A histidine on a strand, accompanied by hydrophobic side chains and several arginines, marks this site on the nitrogen regulatory IIA protein of Rhodopseudomonas palustris. The design facing it is a helical minibinder of 76 residues.

Target: MVIGDILLPAHVVVGLRCSDRAQLISELSSIASKTVALSQGLLSGRLLERERLGSTGVGDGVAIPHARFEKLAQPFALFARLQQPIDFDAIDGKTVDLVFLLLLPAASSREQLPLLASVARHLRQQAIARELRAAADASTAFQVLTRA

Starting binder: SAERQREIQARQSELMDRLVALYYAYDAARDDPGEVDRARRRARDAANELIAYREEEGGDDQAEAGLKKFVRKLDQ

Folding the sequences together gives this model.
């Protein structure tokens, strides 16, 4: 399973404004709730619960907020480039401006680790991150994200 | 030299990718008493390897402080 299998062009946002991690998770949950049959409150609550176990900021300005959901049939992905970097308590202490949300079915635990690791590796590549930060619009960012 | 700096950055990125993968494995093992201690130790060892490499090569103080904080949090 690769990024292009789970990310739709409509779920790429460039220039998302938020002031902190909680507001970011709330905004991403609101967007996701328009596609998945789960409320914004359930999505944001579970994502924040997961975040409290340990930051999902994986370094070099990248975060991958994620959580498992019982009533989710397939993964849902949403990418956001933030208008300004925010504190995320990332593992390298750096602020975050590239965010990849993953909502994961509770039943598919074996596939989650390869997917999470592959997303992190792709977004942390210097050339990819540079192109995402420079992308003029969501279509360009989507092409960079789904590049093999 | 610029080439040496690219090599250092590539190695740091490789070590970070490994740390991230092990951190995700630890996260998946949180509710498994038979696996959680080993997974935590693997993530800690990977973080310490990256810290040591950055200290040897004159790394970024902010990133080093962040990694040390991460290691302390793994013990909680």
């Amino acid at each position: 399973m690769v990024i292009g299998d789970i990310l739709l062009p409509a779920h790429v946002v460039v220039g998302l404004r938020c002031s902190d991690r909680a507001q970011l998770i709330s905004e991403l949950s609101s967007i996701a709730s328009k596609t998945v049959a789960l409320s914004q409150g359930l999505l944001s609550g579970r994502l924040l619960e997961r975040e409290r176990l340990g930051s999902t900021g994986v370094g070099d300005g990248v975060a991958i907020p994620h959580a498992r959901f019982e009533k989710l049939a397939q993964p849902f992905a949403l990418f956001a480039r933030l208008q300004q970097p925010i504190d995320f308590d990332a593992i390298d202490g750096k602020t975050v401006d590239l965010v990849f949300l993953l909502l994961l079915p509770a039943a598919s635990s074996r596939e989650q680790l390869p997917l999470l690791a592959s997303v992190a590796r792709h977004l942390r590549q210097q050339a990819i991150a540079r192109e995402l930060r420079a992308a003029a619009d969501a279509s360009t960012a989507f092409q960079v994200l789904t590049r093999a | 030299s610029a080439e040496r700096q690219r090599e250092i950055q590539a190695r740091q990125s490789e070590l970070m990718d490994r740390l991230v993968a092990l951190y995700y494995a630890y996260d998946a093992a949180r509710d498994d008493p038979g696996e959680v201690d080993r997974a935590r130790r693997r993530a800690r060892d990977a973080a310490n390897e990256l810290i040591a490499y950055r200290e040897e090569e004159g790394g970024d103080d902010q990133a080093e402080a962040g990694l040390k904080k991460f290691v302390r949090k793994l013990d909680q």

All structures and outcomes here come from computation, and none from experiment. Mutations are always in the binder, and the partners they touch belong to the target. Each variant is built on and compared with the baseline, the best design so far.

## Val20Ile and Tyr24Gln

On helix 1, Val20 touches target Val58, while Tyr24 lies against His66, Leu116 and Ala117. What happens with Val20Ile and Tyr24Gln together?

Prediction: The pair is computed to be neutral and is not kept. Ile20 adds target Arg124, while Gln24 leaves His66 and hydrogen-bonds to the Ala117 backbone. Gains and losses may cancel.

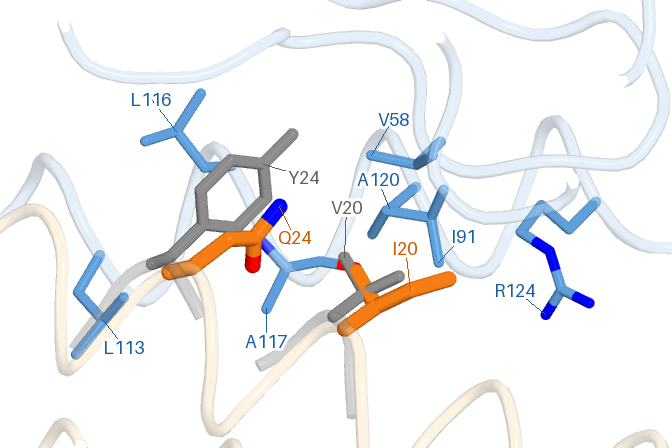
Val20Ile and Tyr24Gln near target Val58, Leu116 and Ala117, with old side chains gray, new ones orange and target residues blue. Here and below, any dashes link polar atoms that lie close in one sampled model; a bond that most other predictions lack is treated as absent in the text.

## Lys73Pro

Lys73, on helix 3, forms a salt bridge with target Asp89. How does Lys73Pro fare?

Prediction: It is strongly disfavored by the calculation and dropped. The bridge disappears, as does binder Leu19's contact with target Ile91. Proline probably also disturbs the helix.

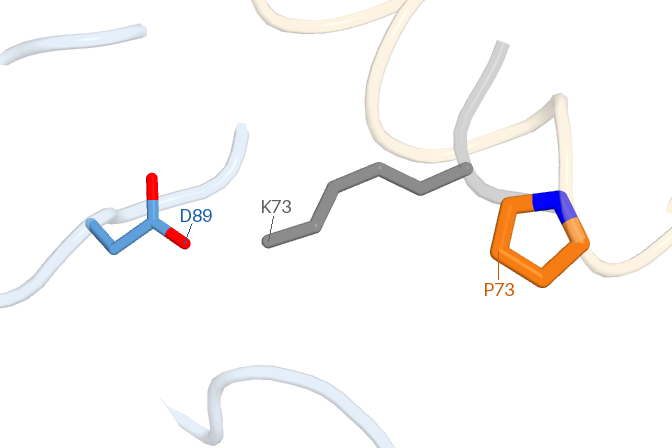
Lys73Pro beside target Asp89.

## Tyr23Trp

Tyr23, on helix 1, hydrogen-bonds to the target's loop backbone at Gly54 and Ser55. What does Tyr23Trp do?

Prediction: The mutation is computed to be unfavorable, so tyrosine stays. Tryptophan rests on Gly54 without either bond, and its larger ring may fit poorly against the loop.

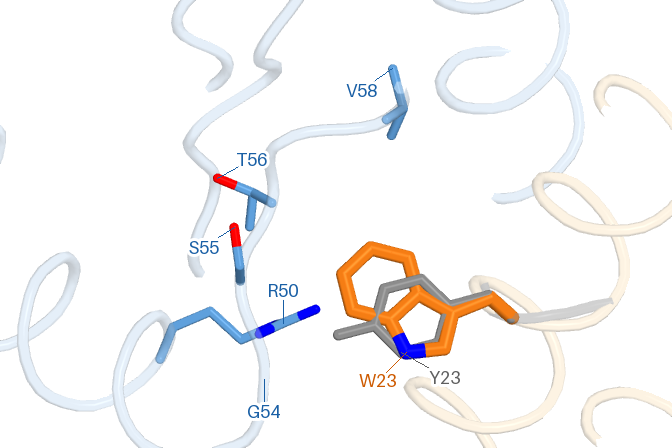
Tyr23Trp with target Arg50, Gly54 and Ser55.

## Lys69Phe

Lys69, on helix 3, also pairs with target Asp89. What follows from Lys69Phe?

Prediction: The calculation disfavors it, and the baseline stands. Phe69 only grazes Asp89, and binder Tyr24 loses target Ala117. An uncharged ring is probably a poor neighbor for the carboxylate.

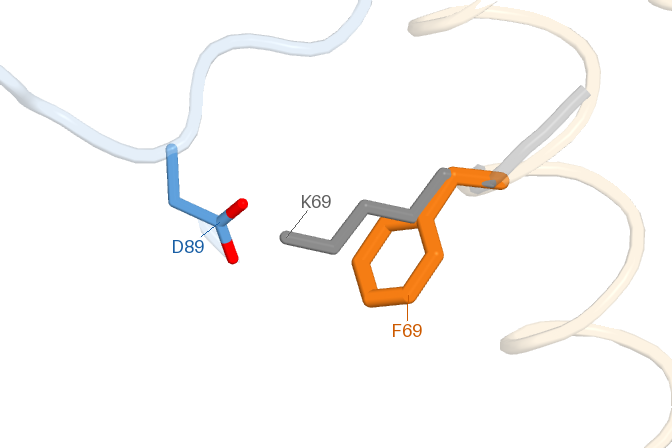
Lys69Phe next to target Asp89.

## Asp17Asn and Ala28Phe

On helix 1, Asp17 forms a salt bridge with target Arg124, and Ala28 touches Leu113. What do Asp17Asn and Ala28Phe do together?

Prediction: This variant is favored by the calculation and becomes the baseline. Asn17 touches target Arg121 and hydrogen-bonds to Arg124, while Phe28 spreads across Gln112, Leu113 and Leu116. Covering those leucines plausibly helps, though this variant alone cannot separate the mutations.

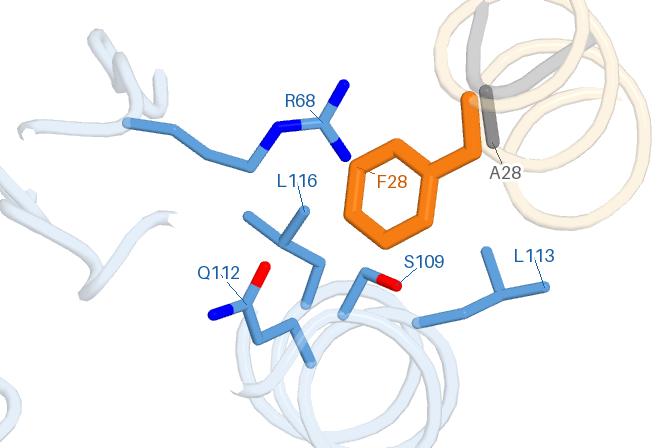
Ala28Phe among target Gln112, Leu113 and Leu116.

## Tyr24Phe

Tyr24 now contacts target His66, Leu113, Leu116 and Ala117. What happens when Tyr24Phe removes its hydroxyl?

Prediction: The change is computed to be favorable and is carried forward. The ring gives up Leu113 but gains target Val58 and Ile64. This hydrophobic patch likely prefers a ring with no polar tip to bury.

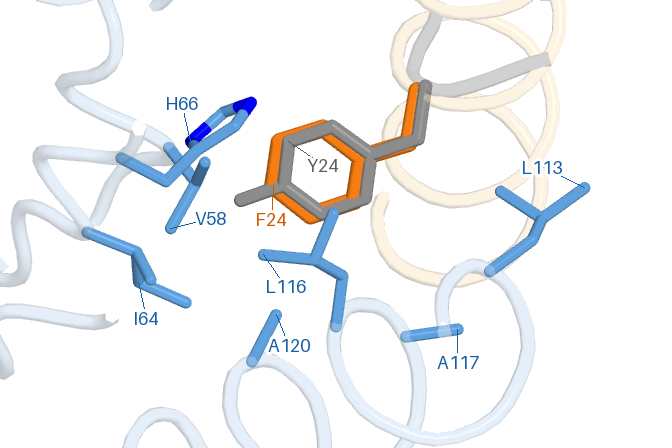
Tyr24Phe with target Val58, Ile64, His66 and Leu116.

## Lys73Arg

Lys73 still bridges to target Asp89. How does Lys73Arg compare?

Prediction: The calculation finds little difference, so lysine stays. Arginine preserves the bridge, suggesting that either positive side chain serves.

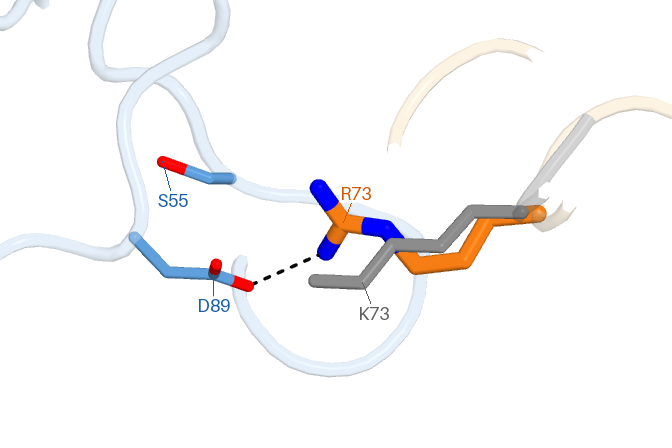
Lys73Arg near target Ser55 and Asp89.

## Arg54His

Binder Arg54, on helix 2, has no lasting contact with the target. What comes of Arg54His?

Prediction: The calculation favors it, and it joins the baseline. His54 has no stable target partner either. Elsewhere, binder Ser13 gains a backbone hydrogen bond with target Arg124, and binder Gln62 meets target Lys94, but the contacts offer no direct explanation.

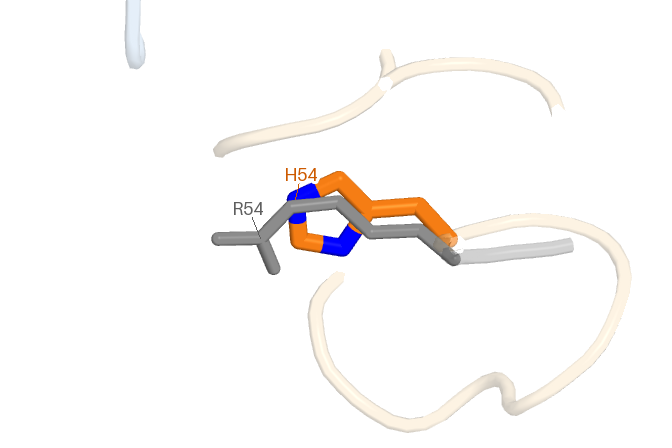
Arg54His, with no target residue near enough to draw.

## Asp27Glu and Lys69Arg

Asp27, on helix 1, forms a salt bridge with target Arg50 and hydrogen-bonds to His66, while Lys69 pairs with Asp89. What do Asp27Glu and Lys69Arg bring?

Prediction: Together they are computed to be neutral, and neither is kept. Glu27 retains both partners, while Arg69 only brushes target Asp89 and Gly93. Preserving the charges may matter more than exact pairing.

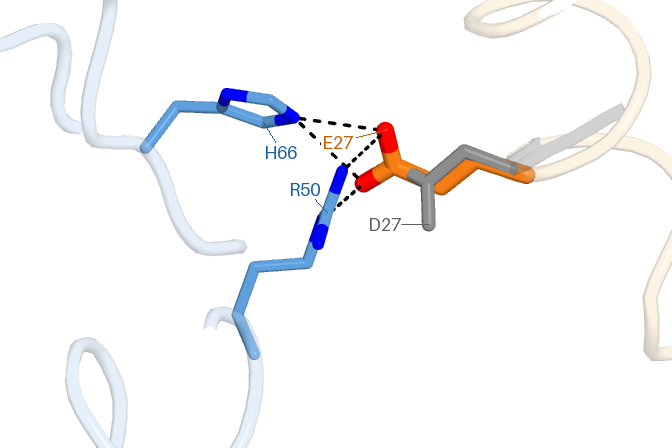
Asp27Glu beside target Arg50 and His66.

## Lys69Arg

With Lys69 bridging to target Asp89, what does Lys69Arg do alone?

Prediction: It is neither favored nor disfavored, leaving the baseline unchanged. Here arginine does form the bridge, consistent with a general preference for positive charge.

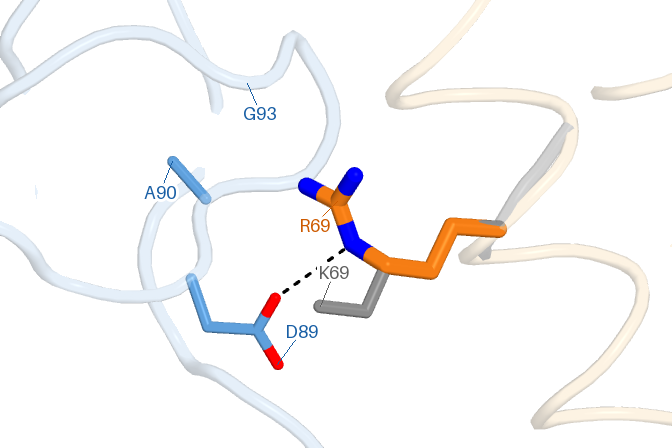
Lys69Arg with target Asp89, Ala90 and Gly93.

## Asn17Asp

Asn17 touches target Arg121 and hydrogen-bonds to Arg124. What if Asn17Asp restores the original residue?

Prediction: The computed result hardly moves, and Asn17 remains. Aspartate forms salt bridges with both arginines, while binder Ser13 loses its bond to Arg124. Since this reversal is neutral, the earlier paired gain probably comes from Ala28Phe.

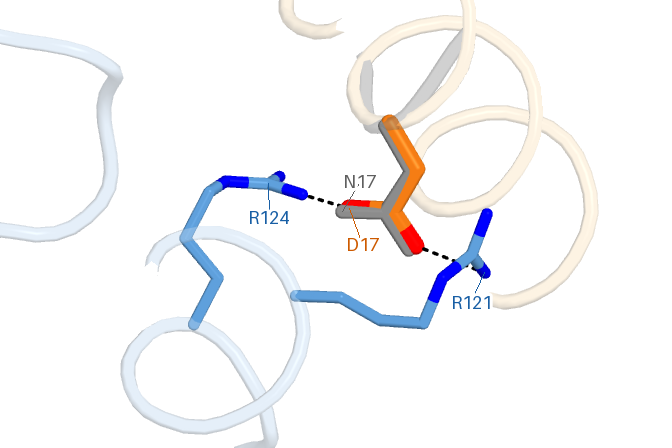
Asn17Asp near target Arg121 and Arg124.

## Ala25Glu

Ala25, on helix 1, rests against target Leu113. How does Ala25Glu fare?

Prediction: The calculation is indifferent, so alanine stays. Glutamate touches the same leucine and finds no charged partner, which may explain why it adds nothing.

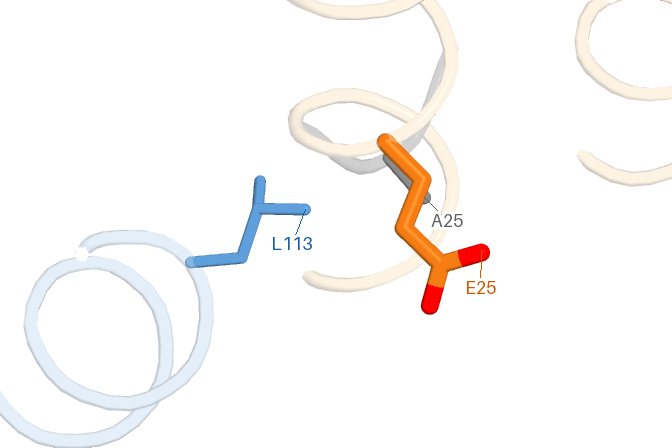
Ala25Glu beside target Leu113.

## Arg30Glu and Phe70Lys

Arg30, on helix 1, touches target Leu53 and hydrogen-bonds to its backbone, while Phe70, on helix 3, lies against Ile91. What follows from Arg30Glu with Phe70Lys?

Prediction: The pair is computed to be highly unfavorable and is discarded. Glu30 gains a salt bridge with target Arg68 but leaves Leu53, and binder Tyr23 loses its loop hydrogen bonds. Lys70 puts a charged side chain against hydrophobic Ile91. Either mutation, or both, could be responsible.

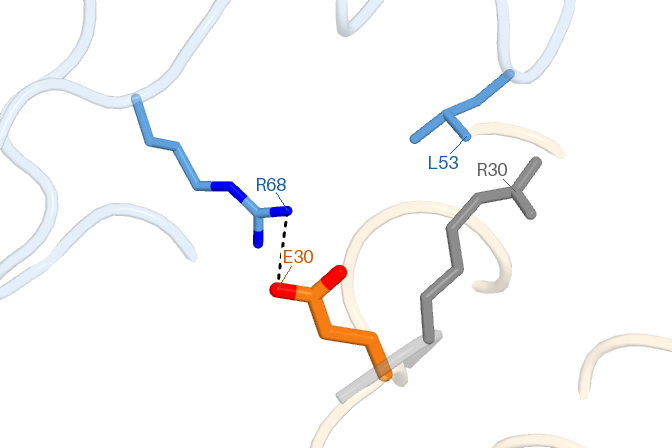
Arg30Glu with target Leu53 and Arg68.

## Phe24Tyr and Ala63Leu

Phe24 contacts target Val58, Ile64, His66 and Leu116, while Ala63, on helix 3, skims Ile91, Asp92 and Lys94. Where do Phe24Tyr and Ala63Leu lead?

Prediction: The variant is disfavored by the calculation and set aside. Leu63 meets Asp92, and Tyr24 trades Val58 and Ile64 for Ala117. That fits the earlier preference for phenylalanine, though Leu63 may contribute.

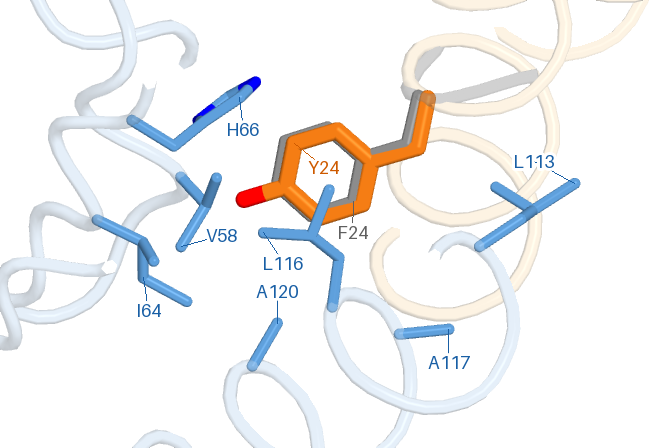
Phe24Tyr among target Val58, Ile64, His66 and Ala117.

## Tyr23Phe

Tyr23 hydrogen-bonds to the backbone of target Gly54 and Ser55. What does Tyr23Phe change?

Prediction: It is computed to be about neutral and is not adopted. Phenylalanine loses the bonds but settles against target Arg50, Leu53 and Gly54. Packing apparently compensates, which points to size or shape as tryptophan's problem.

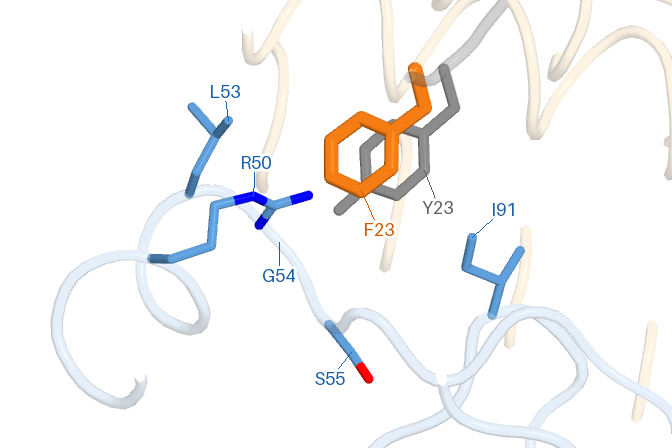
Tyr23Phe near target Arg50, Leu53 and Gly54.

## Phe28Tyr

Phe28 covers target Gln112, Leu113 and Leu116. What happens when Phe28Tyr adds a hydroxyl?

Prediction: The calculation has no clear preference, and Phe28 stays. Tyrosine adds target Arg68, Ser109 and a hydrogen bond to Gln112. Losses elsewhere, including binder Asp27's bond to target His66, may offset these.

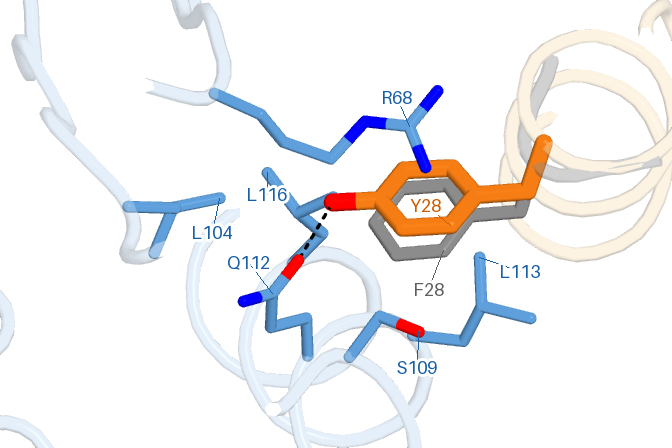
Phe28Tyr with target Arg68, Ser109, Gln112 and Leu113.

## Leu67Val

Leu67, on helix 3, shares a main-chain hydrogen bond with target Ile91. How does Leu67Val compare?

Prediction: Neither residue is clearly favored, so the baseline holds. The bond persists, presumably because it involves no side-chain atoms.

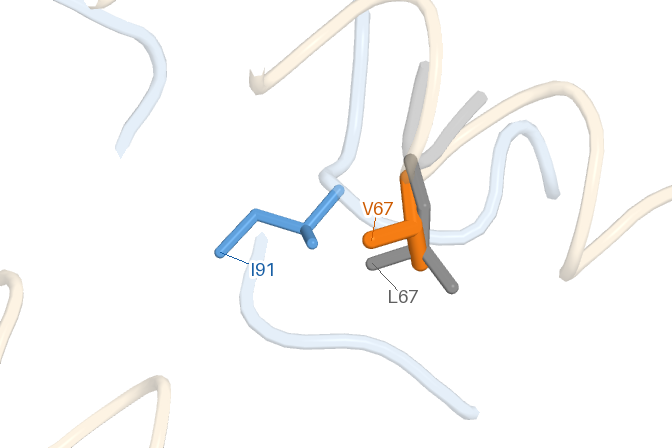
Leu67Val beside target Ile91.

## Arg30Lys

Arg30 lies against target Leu53 and bonds to its backbone. What comes of Arg30Lys?

Prediction: The computed outcome is much the same, and arginine remains. Lysine makes only glancing contact with Leu53, suggesting that this hydrogen bond is dispensable.

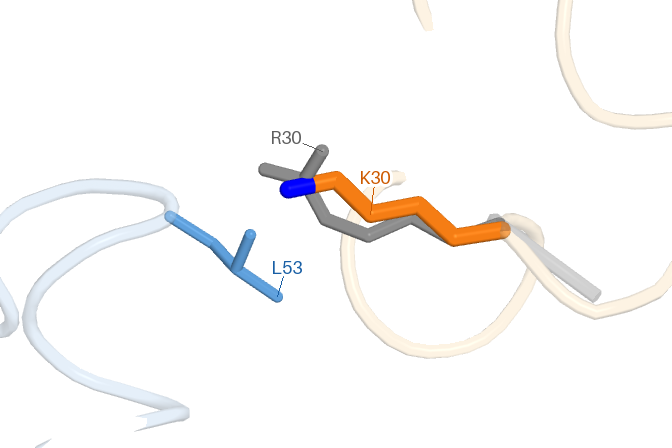
Arg30Lys next to target Leu53.

## Asp31Leu

Asp31, in a binder loop, only grazes target Arg68. What does Asp31Leu do?

Prediction: It is computed to make little difference and is not kept. Leucine scarcely reaches Arg68 either, so the position seems peripheral.

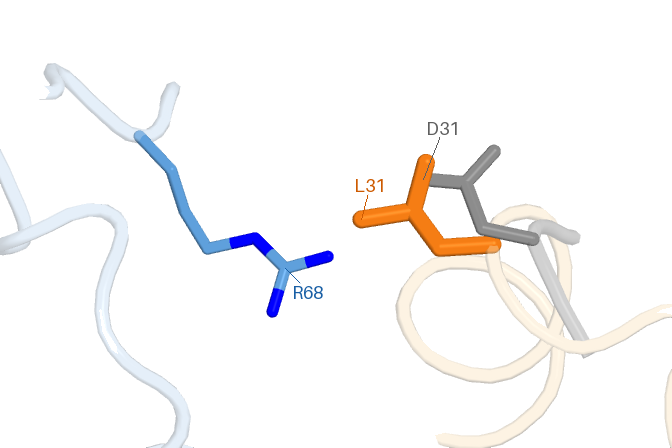
Asp31Leu near target Arg68.

## The resulting design

The best design carries Asp17Asn, Tyr24Phe, Ala28Phe and Arg54His. The calculation strongly favors it over the start, and its interface is predicted with confidence.

Final binder: SAERQREIQARQSELMNRLVALYFAYDFARDDPGEVDRARRRARDAANELIAYHEEEGGDDQAEAGLKKFVRKLDQ

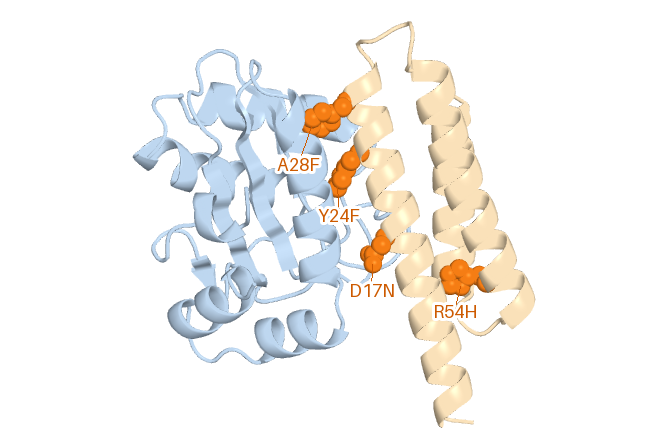
The whole final complex, with the target pale blue, the binder pale orange and side chains that differ from the start as orange spheres.

## What this target wants

On binder helix 1, the predictions favor phenylalanine at 24, against target Val58, Ile64, His66 and Leu116, and phenylalanine or tyrosine at 28, over Leu113 and Leu116. Position 23 accepts either of those rings. Position 27 pairs with target Arg50 using either acidic side chain, and 17 meets Arg121 and Arg124 with asparagine or aspartate.

On helix 3, they favor lysine or arginine at 69 and 73, near target Asp89. Binder Phe70, helped by Met16 from helix 1, covers target Ile91, though neither is tested alone. Away from the interface, histidine at binder position 54 is favored for unclear reasons.

The predictions argue against proline at 73, phenylalanine at 69, tryptophan at 23, a return to tyrosine at 24, and Arg30Glu combined with Phe70Lys.